Interviewer: The target is a bacterial Pleckstrin homology domain-containing protein from Rhodanobacter, and the starting design is a 63-residue minibinder.

Target: MARVELEADRVSMQLSPLDEVLSLHGSLHIPYRHILAAHADPVPEAWFRGFRVGTNIPGVKVAGSFYNGEGAMFYDFHDPARCLTLELDHEHYRRVVVEVAHDQDAAALATQITARLPPAAG

Starting design: SMEEEFRLFEKGVKKIMKFAKKHGIKIENIAMDAYGYVEANTKDGRILKLISDDEIEVYDENQ

Predicted complex (target, then binder):
């Protein structure tokens, strides 16, 4: 679970202490110019069901770095319906998926982030 | 740091992929556990675990 803060030029995500251990990551800071898309769609099972290694306990927790031949992914969630998803460019991870704090709304955050992205290329 | 943790993951991915290519093993996916160990599922139901810089162990999924 992560607390998501929208700063002037970037999205900041502060992981819970337990999730920092499980994922080997502290906070994440992603400039809006590196975000291709933001959404709160429920995480498709196909994105994590095939991972039987790392921290992937179905119905319990998905956390850490994952690779499926198309890029590195960072996941940190228990409930796939409460996640903010960022599709990225110019970052180590191509996708970041975090369950937002209980008092936050992933759909509202995705809308606010989308409004702050630079115009689409072209 | 995030940079060092990603570098550890990337290094582990490269080592597993090199081993798999050498031994004709098809990789399904790769992840890093909470201790920083990189592991892979193979398409034929085995697990590769990077246990040191140059040593990979092969397990059946049920072990």
């Amino acid at each position: 679970m992560a607390r998501v803060e929208l700063e002037a030029d970037r999205v900041s995500m502060q992981l819970s202490p337990l999730d920092e251990v499980l994922s080997l990551h502290g906070s994440l800071h992603i400039p809006y110019r590196h975000i291709l898309a933001a959404h709160a769609d429920p995480v498709p099972e196909a994105w994590f069901r095939g991972f039987r290694v790392g921290t992937n306990i179905p119905g319990v927790k998905v956390a850490g770095s994952f690779y499926n031949g198309e890029g590195a992914m960072f996941y940190d969630f228990h409930d796939p319906a409460r996640c903010l998803t960022l599709e990225l460019d110019h970052e180590h991870y191509r996708r970041v998926v975090v369950e937002v704090a209980h008092d936050q709304d992933a759909a509202a955050l995705a809308t606010q982030i989308t409004a702050r992205l630079p115009p689409a290329a072209g | 740091s995030m940079e060092e943790e990603f570098r550890l993951f990337e290094k582990g991915v490269k080592k597993i992929m090199k081993f798999a290519k050498k031994h004709g093993i098809k990789i399904e996916n790769i992840a890093m556990d909470a201790y920083g160990y990189v592991e892979a599922n193979t398409k034929d139901g085995r697990i590769l675990k990077l246990i040191s810089d140059d040593e990979i162990e092969v397990y059946d999924e049920n072990q």

How does the binder sit?

Designer: All structures here, and all effects on binding, are computed rather than measured. The binder's first strand pairs with a target strand, Ile30 and Met32 making backbone hydrogen bonds to target Tyr67 and Ser65. Its first helix lies alongside, with Phe9 against target Ser65, Phe66 and Tyr67, and Phe6 against target Ala72, His92 and Tyr93.

Interviewer: The first candidate changes alanine 34 to glutamate, in a binder loop. What happens?

Designer: It is predicted to be neutral, so alanine stays. Both residues rest against target Leu22, and glutamate's added hydrogen bond to target Thr55 brings no evident advantage.

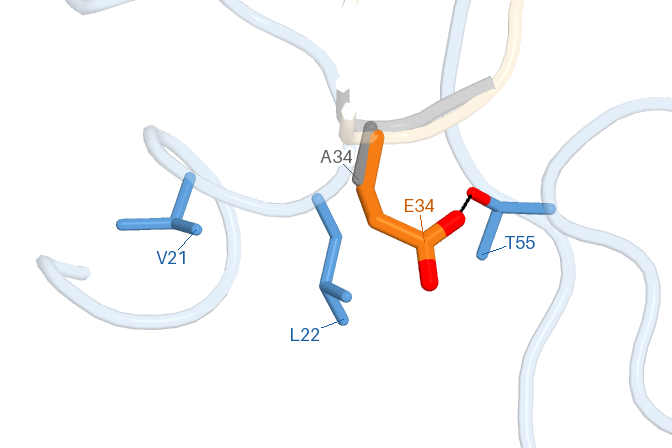
Alanine 34 (gray) to glutamate (orange), with target Val21, Leu22 and Thr55 in blue. These views use one predicted model apiece and draw its polar contacts as dashes; a bond that most other predictions lack is treated as absent in the text.

Interviewer: What about methionine 32 to valine with asparagine 41 to arginine, in the first and second strands?

Designer: That is a poorer predicted binder and is dropped. Met32 had contact with target Leu24 besides its backbone bond, and Asn41 with target Arg52. The candidate cannot be placed reliably, and neither change can be singled out.

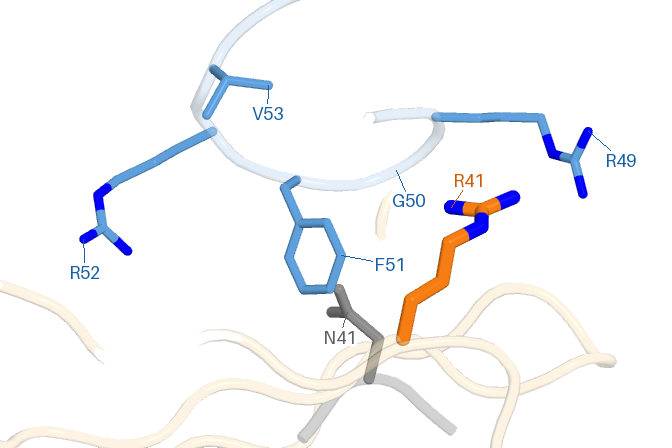
Asparagine 41 to arginine, with target Arg49 through Val53.

Interviewer: And valine 13 to lysine, in the first helix, with tyrosine 37 to methionine, in the second strand?

Designer: A predicted gain, making this the best design so far. Lys13 lies against target Tyr67 as valine did, while Met37 grazes target Val53 where tyrosine had no stable contact. The binder shifts: Met2, Ala31 and Asp33 gain target Phe74, Phe51 and Val53 respectively, while Met32 and Ala34 leave target Leu24 and Leu22. Lysine's long, positively tipped chain may suit an aromatic ring, but this pair does not isolate it.

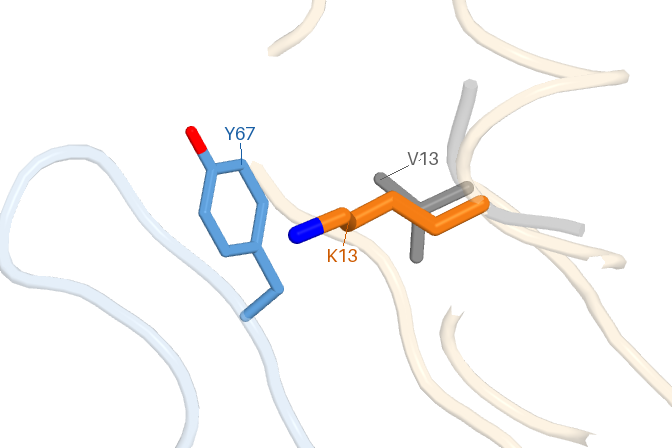
Valine 13 to lysine, beside target Tyr67.

Interviewer: How about phenylalanine 6 to histidine, in the first helix, with alanine 34 to proline?

Designer: They are expected to reduce affinity sharply and are discarded. The binder sits differently, with position 6 trading target His92 and Tyr93 for a hydrogen bond to Tyr67, and position 34 moving from target Leu18 to Gly64, Ser65 and Phe66. A more polar ring or a stiffer loop could be responsible.

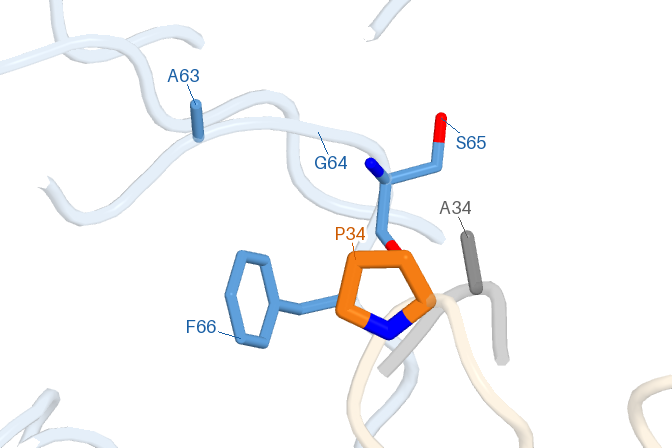
Alanine 34 to proline near target Ala63 through Phe66, with the old binder laid onto the new pose.

Interviewer: What does phenylalanine 9 to leucine do?

Designer: It brings a large predicted loss, so phenylalanine stays. The ring covered target Ser65, Phe66 and Tyr67, and with leucine no dependable arrangement emerges. Leucine is also hydrophobic, which suggests that the ring's size and flat shape matter.

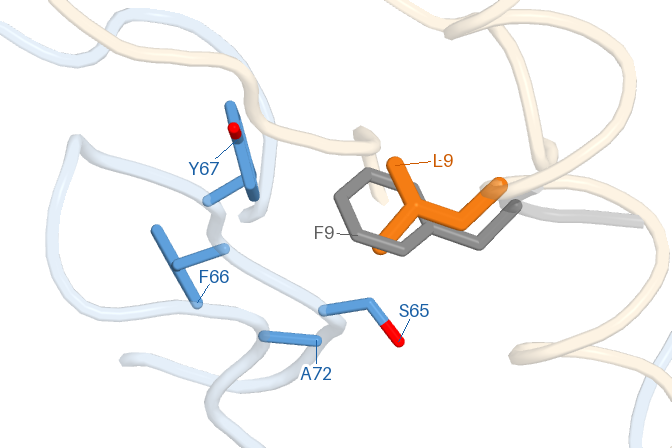
Phenylalanine 9 to leucine, overlaid on the earlier pose, with target Ser65, Phe66, Tyr67 and Ala72.

Interviewer: And phenylalanine 6 to glutamate with aspartate 33 to glutamine, in the first strand?

Designer: This much poorer predicted binder is set aside. Phe6 met target His92 and Tyr93, and Asp33 met target Val53, but where their replacements sit is uncertain. Both candidates lacking Phe6 fare badly, hinting that it matters, though each carries another change.

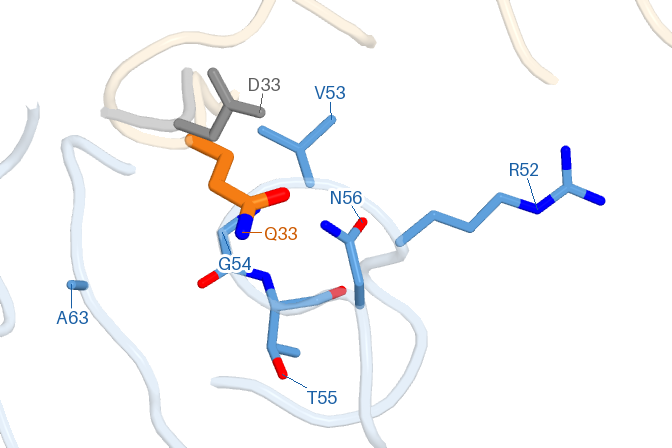
Aspartate 33 to glutamine, overlaid on the earlier pose, with target Arg52 through Asn56.

Interviewer: What of asparagine 29 to glycine, in the first strand, with alanine 34 to glutamate?

Designer: Predicted binding is about the same, and neither is kept. Position 29 only brushes the target either way. Glu34 exchanges alanine's contact with target Leu18 for His25, a backbone bond to Leu24 and a salt bridge to Lys61. Repulsion from nearby target Asp19 may offset those additions.

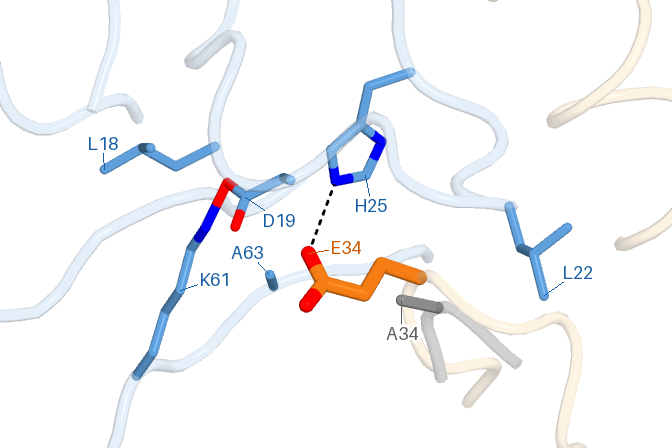
Alanine 34 to glutamate, with target Leu18, Asp19, His25 and Lys61.

Interviewer: How does glycine 24 to histidine, in a binder loop, fare?

Designer: It is predicted to be beneficial and joins the best design so far. Neither residue makes lasting contact with the target, so the contacts do not explain this.

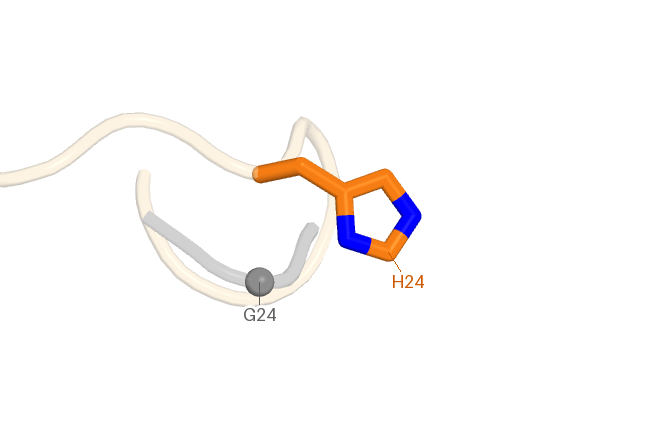
Glycine 24 to histidine, with no target residue close enough to draw.

Interviewer: And glutamate 5 to tyrosine, in the first helix?

Designer: That is predicted to diminish binding greatly, so it is dropped. In the best design so far, Glu5 touches target Leu24 and Phe74 and hydrogen-bonds to His25 and Ser65. The candidate has no trustworthy placement; perhaps tyrosine is too bulky here.

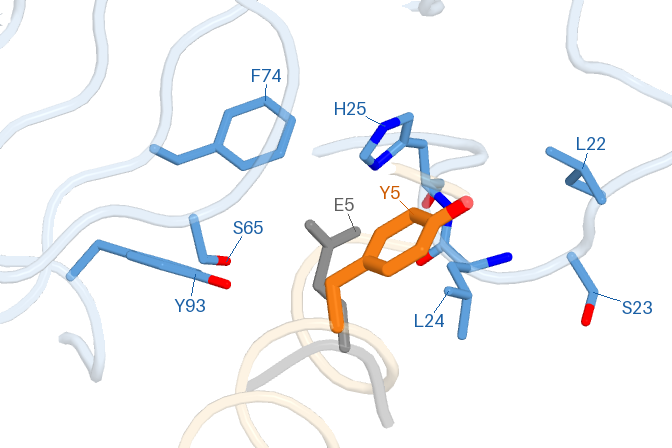
Glutamate 5 to tyrosine, overlaid on the earlier pose, with target Leu24, His25, Ser65 and Phe74.

Interviewer: What about lysine 13 to valine and methionine 37 to tyrosine, restoring the starting residues?

Designer: The reversal is predicted to be strongly deleterious, so lysine and methionine remain. Val13 still meets target Tyr67, but Tyr37 loses methionine's light touch on target Val53. The binder shifts, parting Met2 from target Phe74 and breaking Glu5's bond to target His25. The pair seems to influence how the helix is seated.

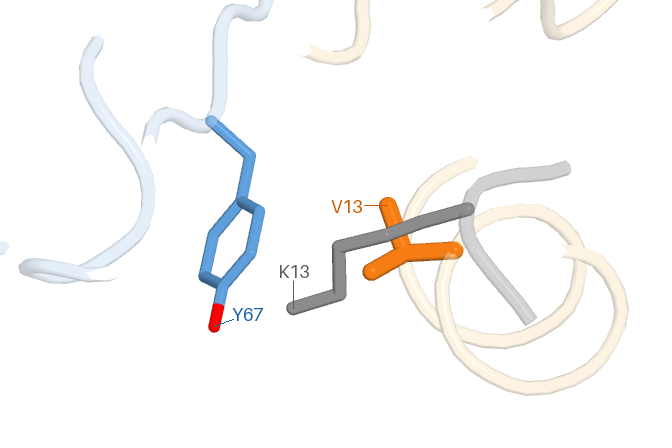
Lysine 13 to valine, beside target Tyr67.

Interviewer: With binder His24 now present, what do asparagine 29 to glycine and alanine 34 to glutamate do?

Designer: This time they give a predicted loss and are left out. In this background Asn29 hydrogen-bonds to the backbone of target Arg49 and lies against Gly50, Phe66 and Asn68, whereas glycine only skims the surface. Glu34 keeps alanine's contact with target His25 and again bonds to Leu24 and Lys61. There may simply be more to lose at position 29 now.

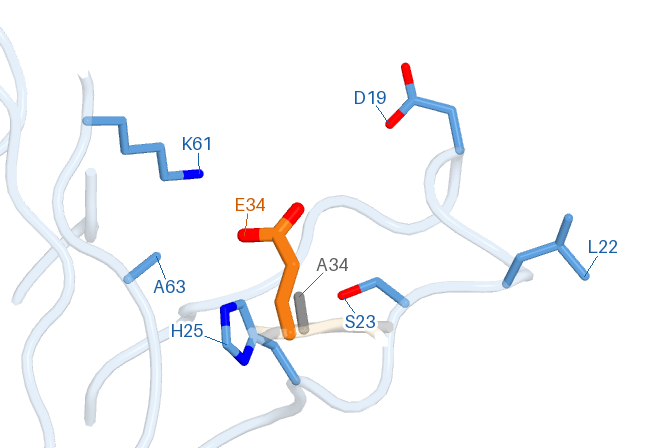
Alanine 34 to glutamate, with target Asp19, Leu22, His25 and Lys61.

Interviewer: And lysine 13 to glutamine with tyrosine 35 to tryptophan, in the loop after the first strand?

Designer: A far poorer predicted binder, which is not kept. Gln13 stays against target Tyr67, but Trp35 gives up tyrosine's contact with target Leu22 and scarcely reaches Val21. Neighbouring Ala34 also loses target His25, so the larger ring may disturb the loop.

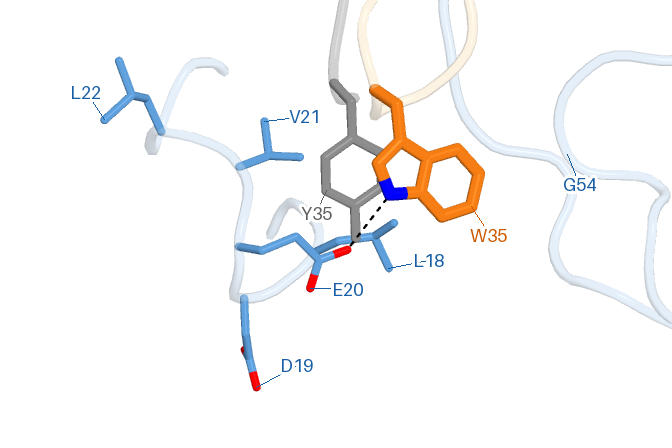
Tyrosine 35 to tryptophan, with target Leu18 through Leu22.

Interviewer: What about lysine 13 to glutamine alone?

Designer: It is expected to reduce affinity, though less severely, and lysine stays. Both residues touch target Tyr67, so the contacts show no cause, though a positive charge by the ring may help. The comparison suggests tryptophan added to the previous loss.

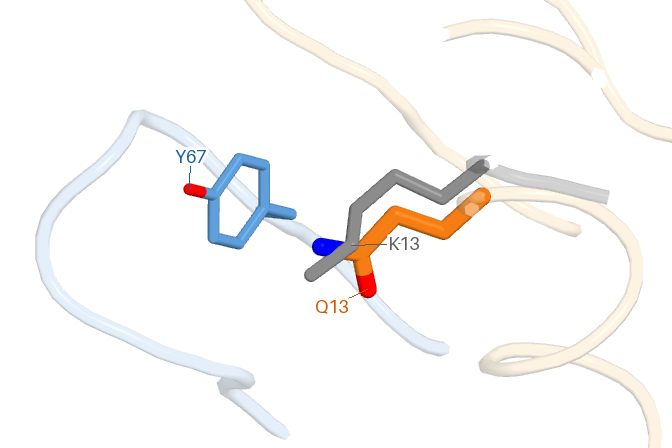
Lysine 13 to glutamine, beside target Tyr67.

Interviewer: How about alanine 31 to arginine, in the first strand?

Designer: It is predicted to be deleterious and is dropped. Arginine keeps alanine's contact with target Phe51, adding Phe66 and a hydrogen bond to the Gly50 backbone. However, binder Asn41 loses its own bond to that backbone, and Glu39 loses target Val53. The long side chain may displace its neighbours.

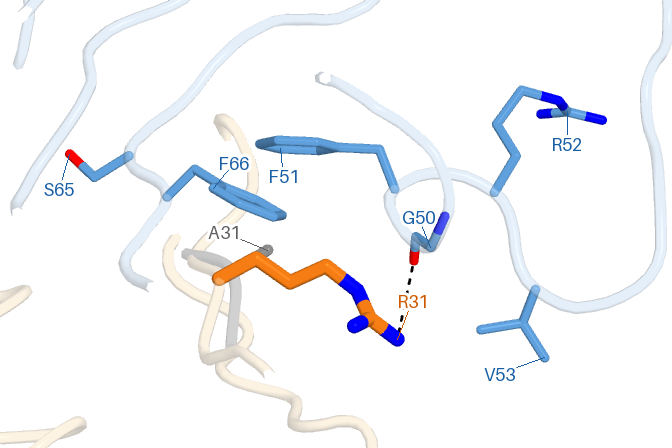
Alanine 31 to arginine, with target Gly50, Phe51, Val53 and Phe66.

Interviewer: What happens with glutamate 5 to histidine and alanine 34 to phenylalanine?

Designer: Together they are predicted to boost binding, giving the best design so far. His5 retains only the hydrogen bond to target Ser65. Where alanine touched target His25, Phe34 nestles among target Asp19, Ala63, Gly64, Phe74 and Asp76. Filling that space with a ring plausibly helps, but neither change appears alone, so the credit is shared.

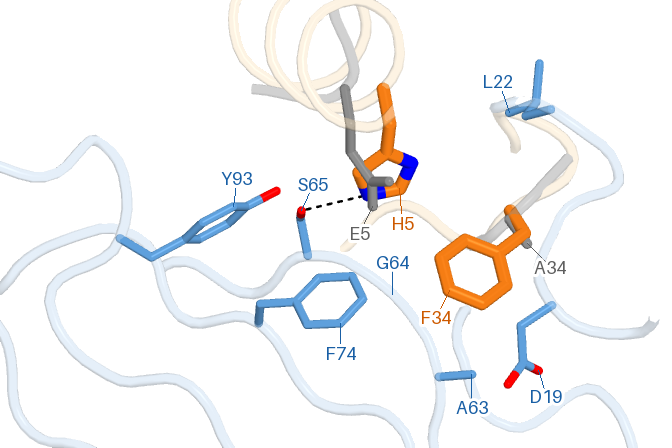
Alanine 34 to phenylalanine and glutamate 5 to histidine, with target Asp19, Ala63, Gly64, Ser65 and Phe74.

Interviewer: And tyrosine 35 to aspartate with aspartate 60 to proline, both in loops?

Designer: They are predicted to be neutral and are not adopted. Tyrosine's contact with target Val21 dwindles to a light touch on Val21 and Leu22, and Phe34 loses target Asp19. Position 60 has no regular partner on the target either way.

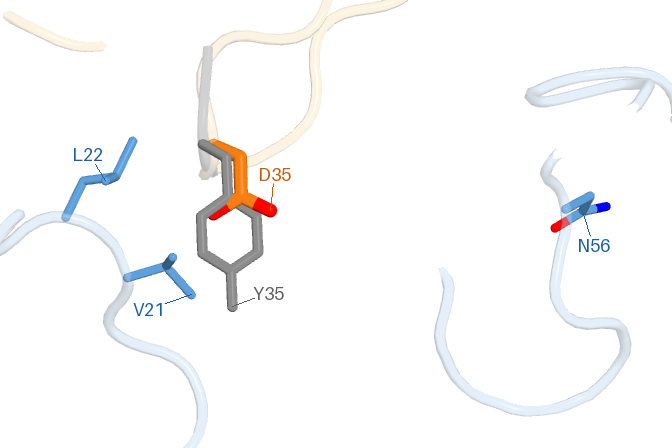
Tyrosine 35 to aspartate, with target Val21, Leu22 and Asn56.

Interviewer: What if tyrosine 35 to aspartate comes with glycine 45 to lysine, in the third strand?

Designer: Expected affinity is essentially unchanged, so the best design so far stands. Asp35 again only grazes target Val21, and neither residue at 45 engages the target steadily. Tyr35's contact appears dispensable in this background.

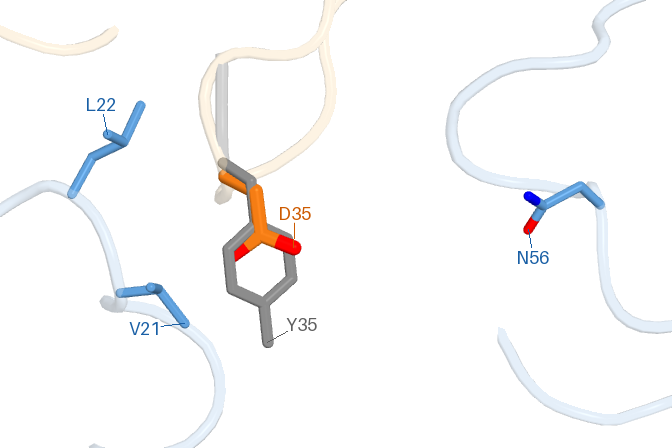
Tyrosine 35 to aspartate, near target Val21, Leu22 and Asn56.

Interviewer: And aspartate 33 to leucine?

Designer: A predicted loss, so aspartate stays. The contact moves from target Val53 to Phe66, and Phe34 gains a backbone bond to target Ala63. These look reasonable and leave the outcome unexplained.

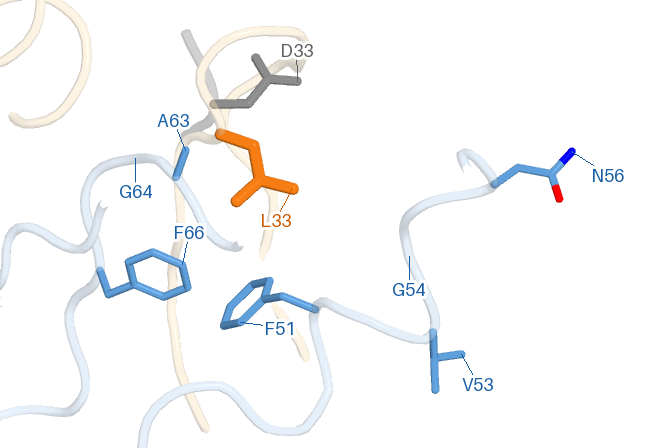
Aspartate 33 to leucine, with target Phe51, Val53, Ala63 and Phe66.

Interviewer: Which design is best overall?

Designer: The one carrying His5, Lys13, His24, Phe34 and Met37. It is a far better predicted binder than the start, with a confidently modelled interface.

Final design: SMEEHFRLFEKGKKKIMKFAKKHHIKIENIAMDFYGMVEANTKDGRILKLISDDEIEVYDENQ

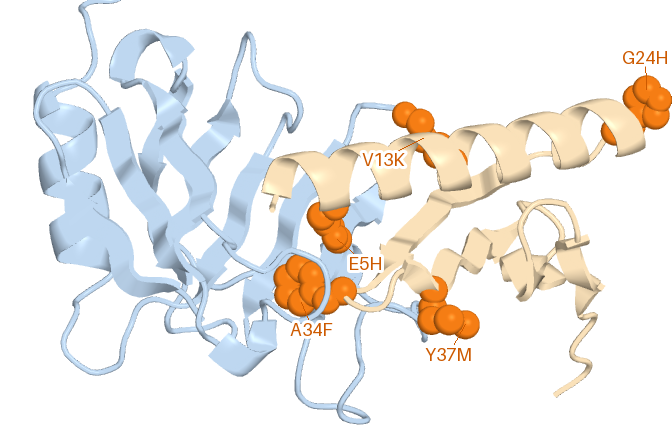
The whole final complex, with the target pale blue, the binder pale orange and side chains that differ from the start as orange spheres.

Interviewer: What does this target want from a binder?

Designer: The predictions favor a strand that pairs with target Tyr67 and Ser65 through the backbone of binder positions 30 and 32, beside a helix presenting aromatic rings: Phe9 over target Ser65 to Tyr67, and Phe6 against target His92 and Tyr93. Binder Met2 adds hydrophobic contact around target Leu28 and Phe74, while Glu39 and Asn41 make polar bonds to target Arg52.

They also favor lysine at 13, against target Tyr67, together with methionine at 37, and phenylalanine at 34, by target Ala63, Gly64 and Phe74, together with a hydrogen-bonding histidine at 5. Histidine at 24 is preferred without any steady contact.

They disfavor leucine at 9 or 33, tyrosine at 5, glutamine at 13 and arginine at 31, and, less certainly, polar residues at 6 and tryptophan at 35. A new hydrogen bond or salt bridge does not ensure a predicted gain, so weigh each against the contacts lost around it.